Reading a minibinder interface on cytidine deaminase

A tryptophan, the only one in the target chain, is the most distinctive residue at the site considered here. The target is a cytidine deaminase from Gammaproteobacteria, and the binder is a helical protein of 67 residues. All structures are computed rather than measured, and each outcome comes from comparing how favorably a model rates the predicted interfaces.

Target sequence: MIISKPQPPMIELAYEMVQHAYAPYSGYRVGACVETEDGCLFGGCNVENLAFGSTMCAERNAIAAMIAAGKRTIRSMALVGSGDQLCFPCGACRQVMREFARPNVPIYLLDINKGHVQTAILDWLLPMPLEGFQKQKEQLTRTK

Starting binder: QSKEEVRRDAKEMARIIKERGLSLDEAEELMYEYISKYDPNDPFYDPFANYLALQAMRALEENEERR

Co-folded model of the target and the binder:
Amino acid sequence: MIISKPQPPMIELAYEMVQHAYAPYSGYRVGACVETEDGCLFGGCNVENLAFGSTMCAERNAIAAMIAAGKRTIRSMALVGSGDQLCFPCGACRQVMREFARPNVPIYLLDINKGHVQTAILDWLLPMPLEGFQKQKEQLTRTK
Amino acid sequence: QSKEEVRRDAKEMARIIKERGLSLDEAEELMYEYISKYDPNDPFYDPFANYLALQAMRALEENEERR
């Protein structure tokens, strides 16, 4: 991976996906854009469900669109949330991204008003463990 | 281990990356050296390690812009 910036169409598609998000329960809309290794772009937005486990995240929806189009390999991803803070992918979404990502895939963190404001490298972020490390961290930090 | 300590470490790491013009691979090695100072059994280990990783990447991006 080289240090690079997201192309304008990635930003535009991620922003468009925020507008389409279905988030009536939280009000927090997320848009994602996946770029394949051959340069195709696929968007996704979160689709909430009243049933807790049936909510579909923006990242997974973008990846699903990529797969449905016959593409398999992620070169980069852009991610934007409707709130005031940068939207980071959760550990589960990072794990799904790793299934299809080359090493050192960049995640472009977008601000809804300012465009690209930070890059994270997928492989440098520790996965959010569902079991091992979650037991203590959830107890210590859950008040939010 | 404290958030003041990780912020101080992140500033020093970022300074080294920028002043020495480290490559991606060199910055990754430096990042892991700083992360290794922290106890992996600490409940804040993951947030601290991820913070260091983000600051390393920001320093690399600043190097690219200064070129």

Every mutation is in the binder, and the residues it contacts are the target's. Each variant is built on and compared with the current lead, initially the starting design, which the model cannot dock with confidence.

What happens when Asn50 to Val and Glu61 to Asn are made together in helix 3?

Prediction: The modelled interaction gets weaker. Neither design has a reliable placement, so contacts cannot explain the difference.

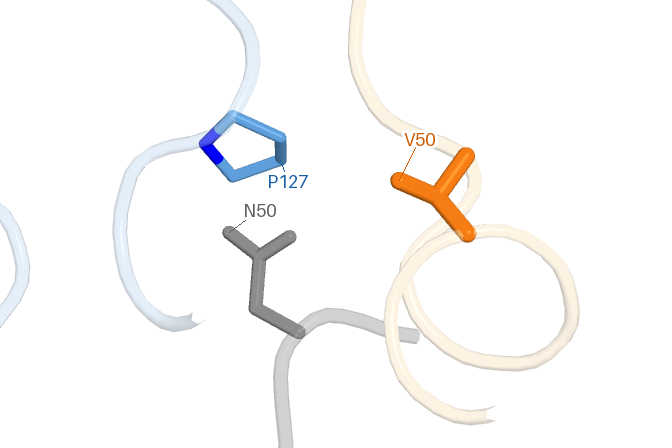
Asn50 to Val near target Pro127, with the old side chain gray, the new one orange and target residues blue. Throughout, dashed lines are the polar contacts of just the one model drawn; only those that persist from model to model count as bonds in the text.

How does Glu61 to Phe fare alone?

Prediction: It is predicted to be deleterious. An aromatic ring replaces a charge, but docking stays uncertain and offers no explanation.

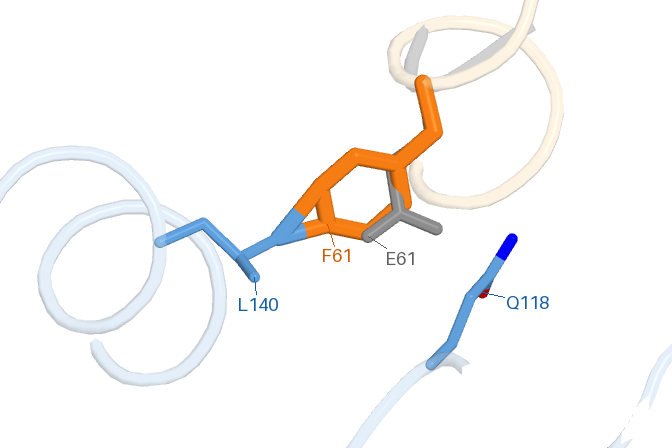
Glu61 to Phe, with target Gln118 and Leu140.

What does Met57 to Val do in helix 3?

Prediction: This variant is expected to be a stronger binder and becomes the current lead. A confident complex appears, with Val57 against the target's Ile3, Thr119, Ala120, Ile121 and Trp124. A short, branched side chain probably lets the helix settle onto this largely hydrophobic patch better than long, flexible methionine does.

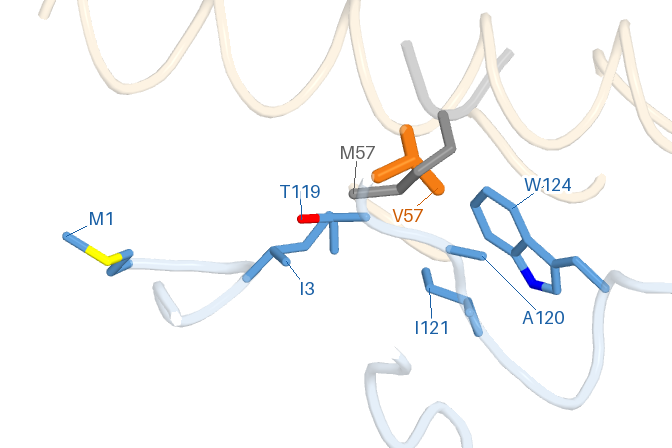
Met57 to Val among target Ile3, Thr119, Ala120, Ile121 and Trp124.

What follows from Ala53 to Leu with Glu64 to Met, both in helix 3?

Prediction: The modelled interaction gets much weaker, and the placement becomes unreliable. Ala53 lies against target Trp124, where leucine may not fit. Glu64 touches Met1 and Ile2 and hydrogen bonds to the Ile3 backbone, a role methionine suits poorly. Either mutation could be responsible.

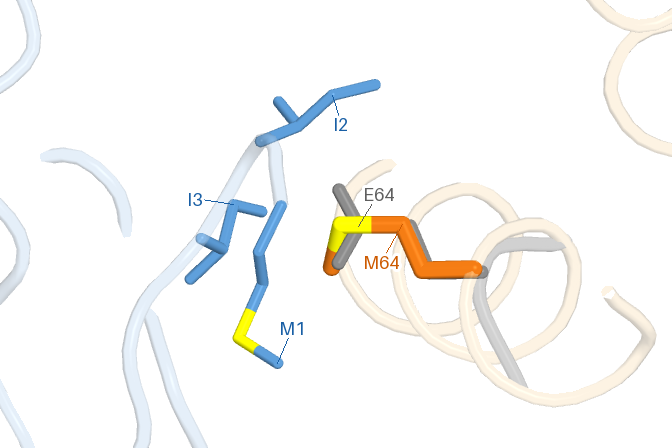
Glu64 to Met beside target Met1, Ile2 and Ile3.

What about Ala53 to Arg with Val57 to Arg?

Prediction: The pair is predicted to be strongly deleterious, leaving no dependable complex. Both original residues fit against target Trp124, and long, charged side chains are probably hard to bury there.

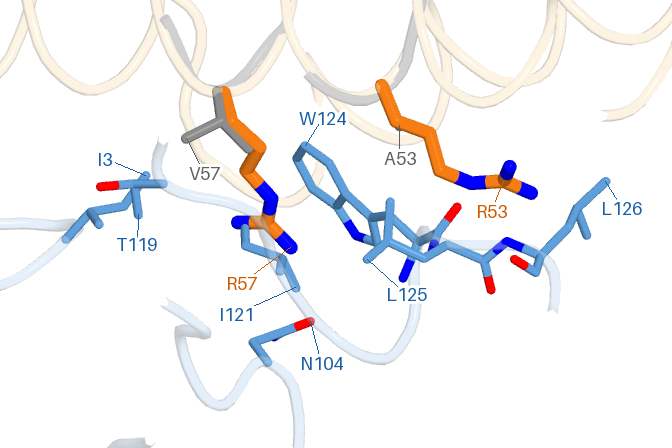
Ala53 to Arg and Val57 to Arg around target Ile121, Trp124 and Leu125.

How does the binder respond to Asn50 to Pro?

Prediction: A much weaker binder is expected, with uncertain docking. Asn50 touches the target's Leu125, Leu126 and Met128 and hydrogen bonds to the Leu126 backbone. Proline cannot donate such a bond and may also distort helix 3.

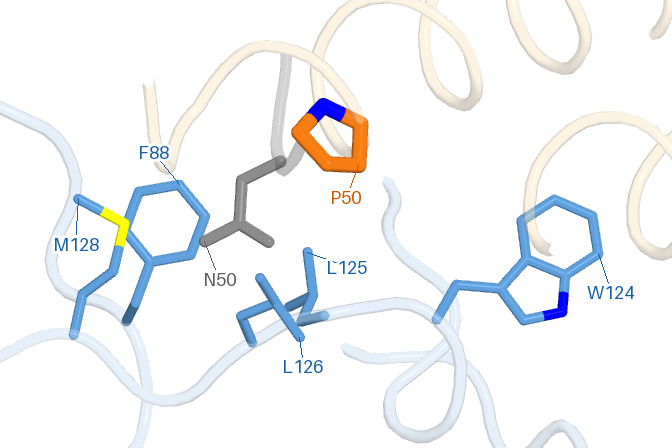
Asn50 to Pro near target Leu125, Leu126 and Met128.

What comes of Pro47 to Tyr with Arg58 to Asn, both in helix 3?

Prediction: The modelled interaction gets stronger, and both mutations carry forward. Pro47 only grazes target Met128, whereas Tyr47 rests on Leu140. Arg58 has no lasting partner, while the shorter Asn58 hydrogen bonds to Gln118, which the binder's Leu54 now also touches. The gain cannot be assigned to either mutation alone.

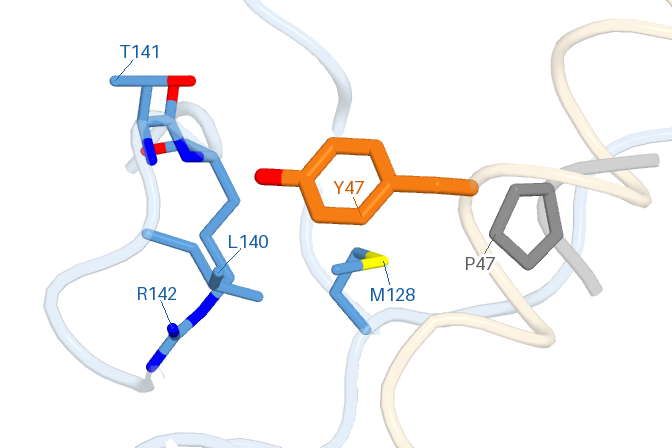
Pro47 to Tyr, with target Met128 and Leu140.

What is the effect of Leu24 to Phe in helix 2?

Prediction: It is predicted to be deleterious. Both side chains touch the target's Asn104 and Trp124, and the ring trades Ile2 for Met1, Ile3 and Ile121. However, the binder's Val57 loses Ile121, and its Glu64 loses Met1 and a bond to the Ile2 backbone. In this setting, the ring seems to gain contacts at its neighbors' expense.

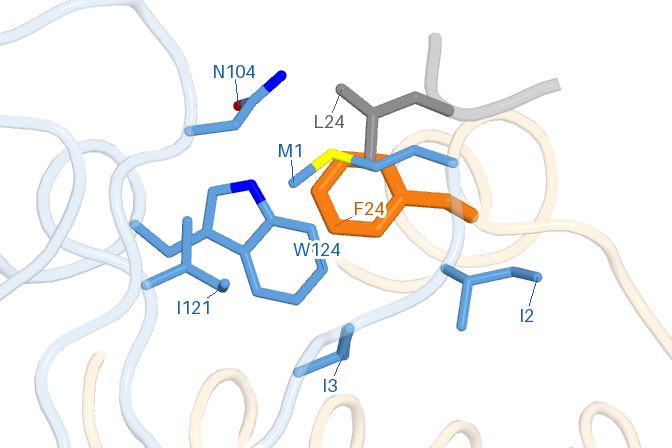
Leu24 to Phe among target Met1, Ile2, Ile3, Asn104, Ile121 and Trp124.

Where do Leu54 to Phe and Glu64 to Leu take the design?

Prediction: The modelled interaction gets far weaker. Phe54 keeps the target's Phe88, Gln118 and Ala120 and adds Leu109 and Leu125. Leu64, though, touches only Ile3 and lacks glutamate's bonds to the Ile2 and Ile3 backbone. The binder's Leu60 also leaves Ile3, and its Glu65 loses a salt bridge to Lys5. A loosened hold on the target's N-terminus may outweigh the added packing.

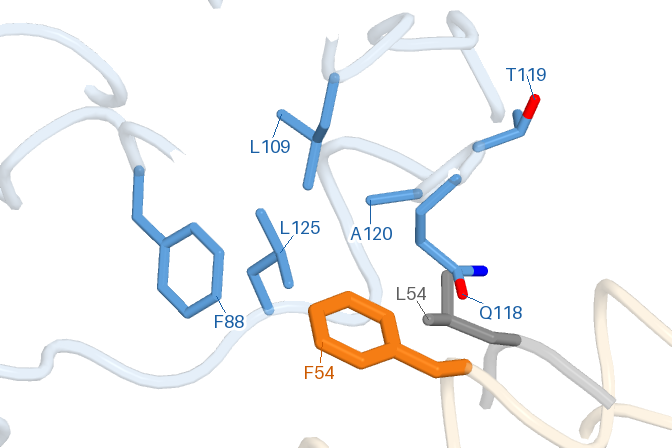
Leu54 to Phe, with target Phe88, Leu109, Gln118, Ala120 and Leu125.

How do Ala56 to Val and Val57 to Ile fare in helix 3?

Prediction: This variant is expected to be a far weaker binder and cannot be placed reliably. Ala56 just brushes target Trp124, while Val57 fits against Thr119, Ala120, Ile121 and Trp124. Both mutations add only a little bulk, suggesting a tight fit here.

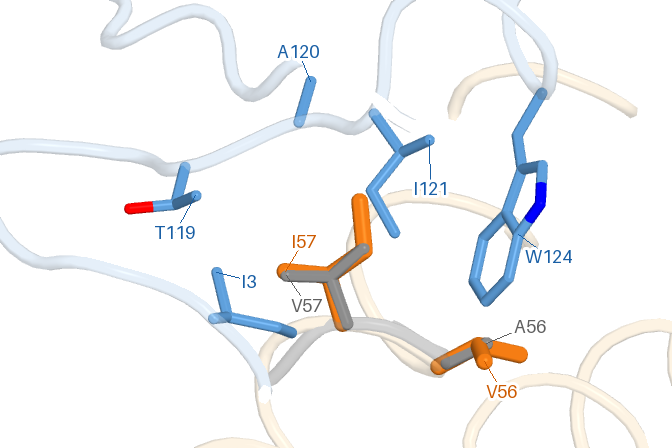
Ala56 to Val and Val57 to Ile near target Thr119, Ile121 and Trp124.

What results from Asn50 to Ala with Glu61 to Gln?

Prediction: The combination is predicted to be strongly deleterious, and docking becomes uncertain. Alanine cannot reproduce the side-chain bond from Asn50 to the target's Leu126 backbone and offers less to Leu125. Glu61 hydrogen bonds to Thr119, and neutral glutamine may do so less well.

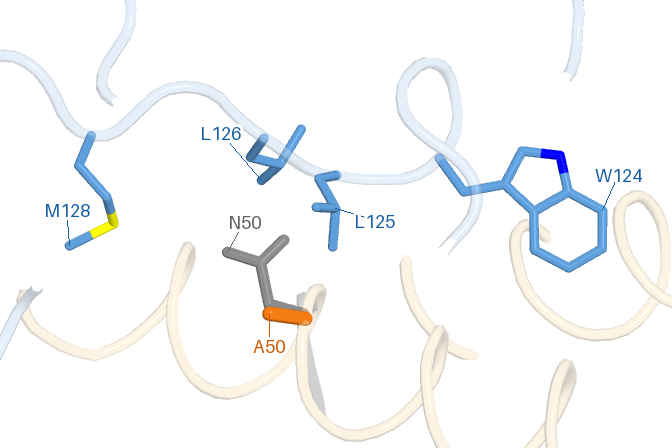
Asn50 to Ala beside target Leu125 and Leu126.

What happens with Asp46 to Ala and Leu54 to Val in helix 3?

Prediction: The modelled interaction gets much weaker. Position 46 shifts from target Leu126 to Pro129, and Val54 keeps Phe88 and Gln118 but loses Ala120. The binder's Tyr47 gains Met128, but its Asn58 loses the Gln118 bond, Leu24 leaves Asn104 and Glu64 leaves Met1. Such scattered changes suggest that the whole binder shifts.

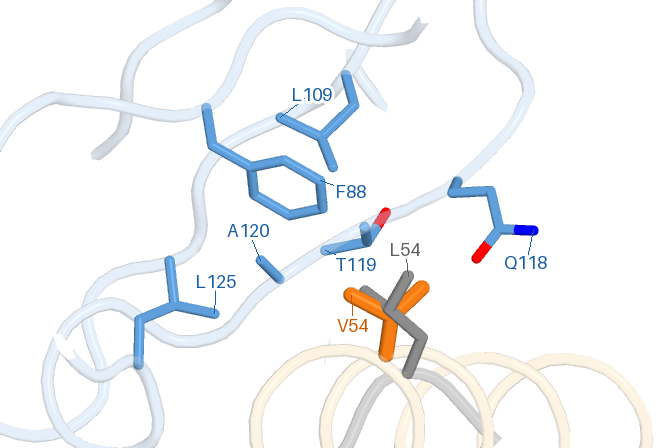
Leu54 to Val, with target Phe88, Gln118 and Ala120.

And Leu24 to Val with Glu64 to Lys?

Prediction: A much weaker binder is expected, with no trustworthy placement. Valine may be too short to reach the target's Ile2, Asn104 and Trp124 as Leu24 does. Lysine reverses the charge at position 64 and cannot accept hydrogen bonds from the Ile2 and Ile3 backbone.

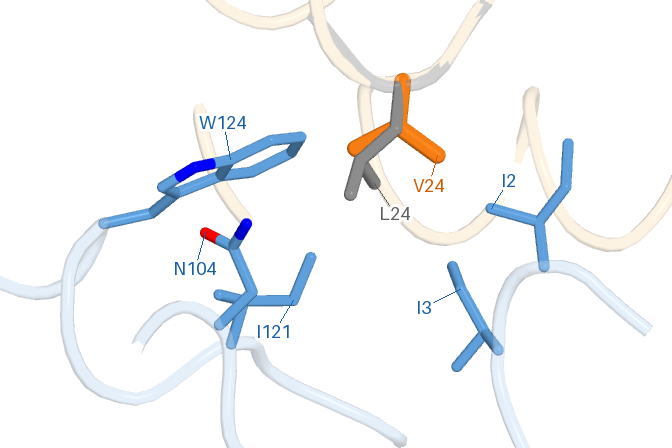
Leu24 to Val near target Ile2, Asn104 and Trp124.

What do Tyr32 to Glu in helix 2 and Tyr45 to Val in helix 3 do?

Prediction: Together they are predicted to be strongly deleterious, and the complex becomes uncertain. Tyr32 only skims the target's Asp123 and Trp124, but glutamate there could repel Asp123. Valine may also fail to replace the Tyr45 ring against Leu126.

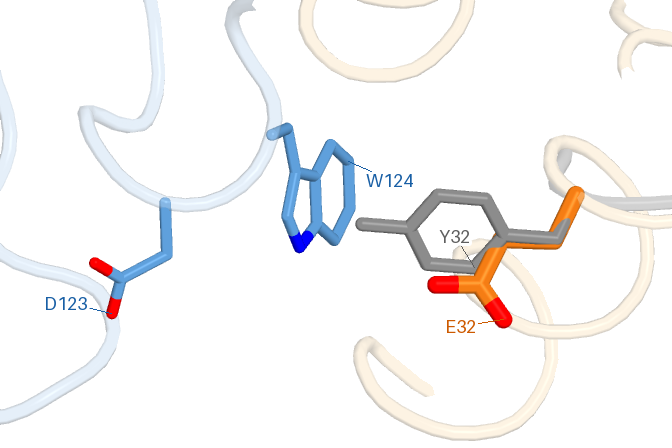
Tyr32 to Glu beside target Asp123 and Trp124.

How does Tyr32 to Arg fare alongside Tyr47 to Glu?

Prediction: The modelled interaction gets stronger, making this variant the current lead. Arg32 turns a glancing contact into a hydrogen bond to the target's Asp123 backbone, and the binder's Ala56 now packs against Trp124. Glu47 gives up Leu140 and finds no stable partner, so that contact appears dispensable.

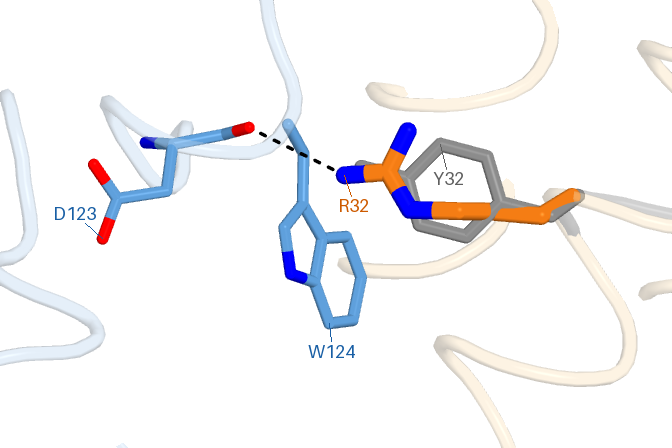
Tyr32 to Arg beside target Asp123 and Trp124.

What follows from Glu28 to Lys in helix 2 with Asn63 to Leu in helix 3?

Prediction: This variant is expected to be a weaker binder. Lys28 still touches target Trp124 but loses glutamate's hydrogen bond, plausibly because it cannot accept one from the indole NH. The binder's Arg32 also loses its bond to Asp123. Position 63 makes no consistent contact either way.

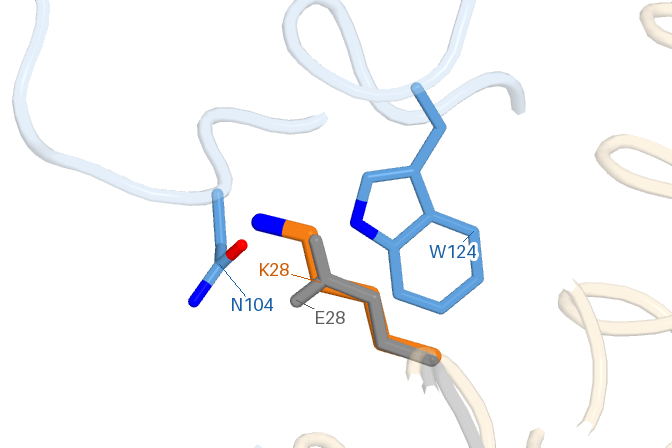
Glu28 to Lys, with target Asn104 and Trp124.

What about Ala27 to Asn with Arg32 to Trp, both in helix 2?

Prediction: The modelled interaction gets far weaker. Position 27 remains only marginally in touch with target Trp124. The binder's Trp32 lies against Trp124 and Leu126 but lacks the Asp123 backbone bond, suggesting that packing is a poor substitute here.

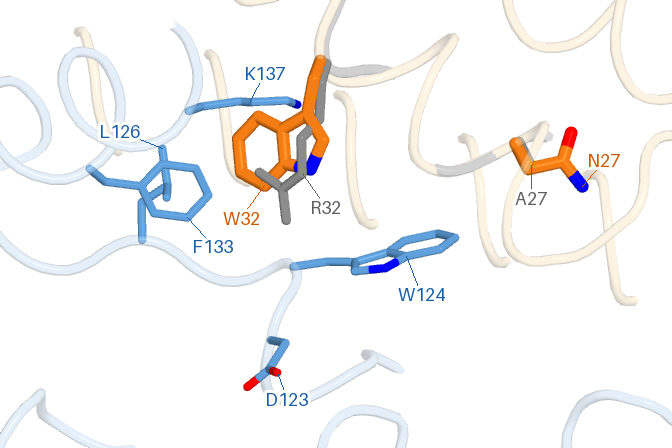
Ala27 to Asn and Arg32 to Trp near target Asp123, Trp124 and Leu126.

What happens when Leu24 to Phe, Asn41 to Ser, Asn50 to Asp and Leu54 to Val are combined?

Prediction: The set is predicted to be beneficial and is kept. Asp50 exchanges the bond to the target's Leu126 backbone for a salt bridge with Arg94, retaining Leu125 and adding Phe88. The binder's Arg32 now bonds to the Leu126 backbone. Phe24 adds Ile121, Val54 loses Ala120, and Ser41, in a loop, stays without a steady partner. The binder's Glu64 loses Met1 and its Ile2 bond. The salt bridge is a plausible source of the gain, though no mutation is isolated. Phe24 and Val54 both appear in earlier, less favorable variants, so their value probably depends on context.

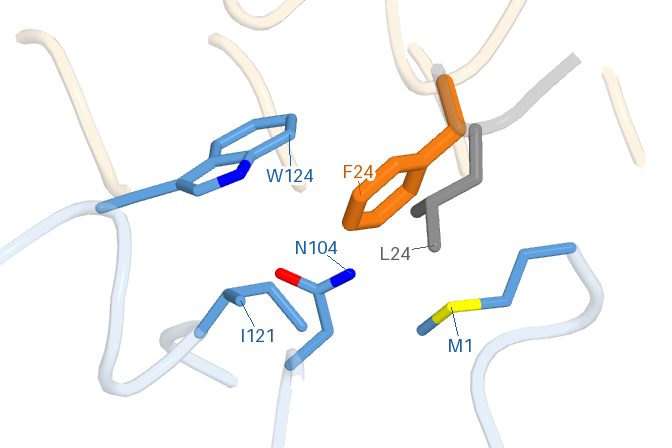
Leu24 to Phe among target Met1, Asn104, Ile121 and Trp124.

This last variant is the best overall, with a confident interface and far stronger predicted binding than the start.

Final binder: QSKEEVRRDAKEMARIIKERGLSFDEAEELMREYISKYDPSDPFYDEFADYLAVQAVNALEENEERR

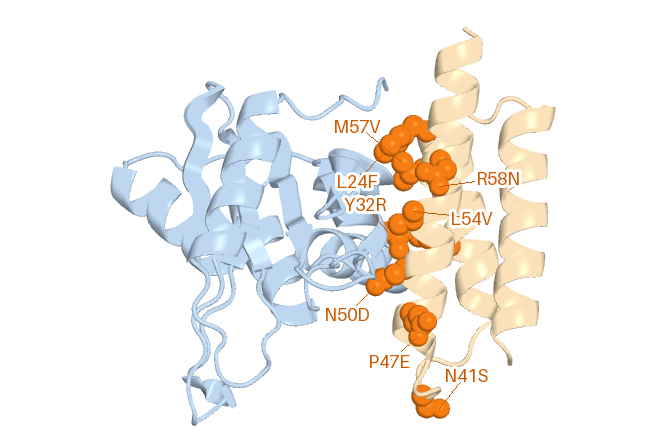
The final complex, with the target pale blue, the binder pale orange and side chains that differ from the start as orange spheres.

The predictions favor a binder that surrounds target Trp124. Helix 2 contributes the hydrophobic Phe24 and Met31, with Glu28 as a hydrogen bond partner. Helix 3 contributes Leu60 and the compact Ala53, Ala56 and Val57, the last giving the clearest single gain. Nearby, a modest hydrophobic residue at binder position 54 covers target Phe88.

Around this core, the predictions favor matched polar groups: Arg32 for the target's Asp123 and Leu126 backbone, Asp50 for Arg94, Asn58 for Gln118 and Glu64 for the Ile3 backbone. They disfavor extra bulk at binder positions 53, 56 and 57, proline at 50, and replacing the acids at 28, 61 and 64, although most of that evidence comes from paired mutations. Larger rings that add contacts while displacing hydrogen bonds are also best treated with caution.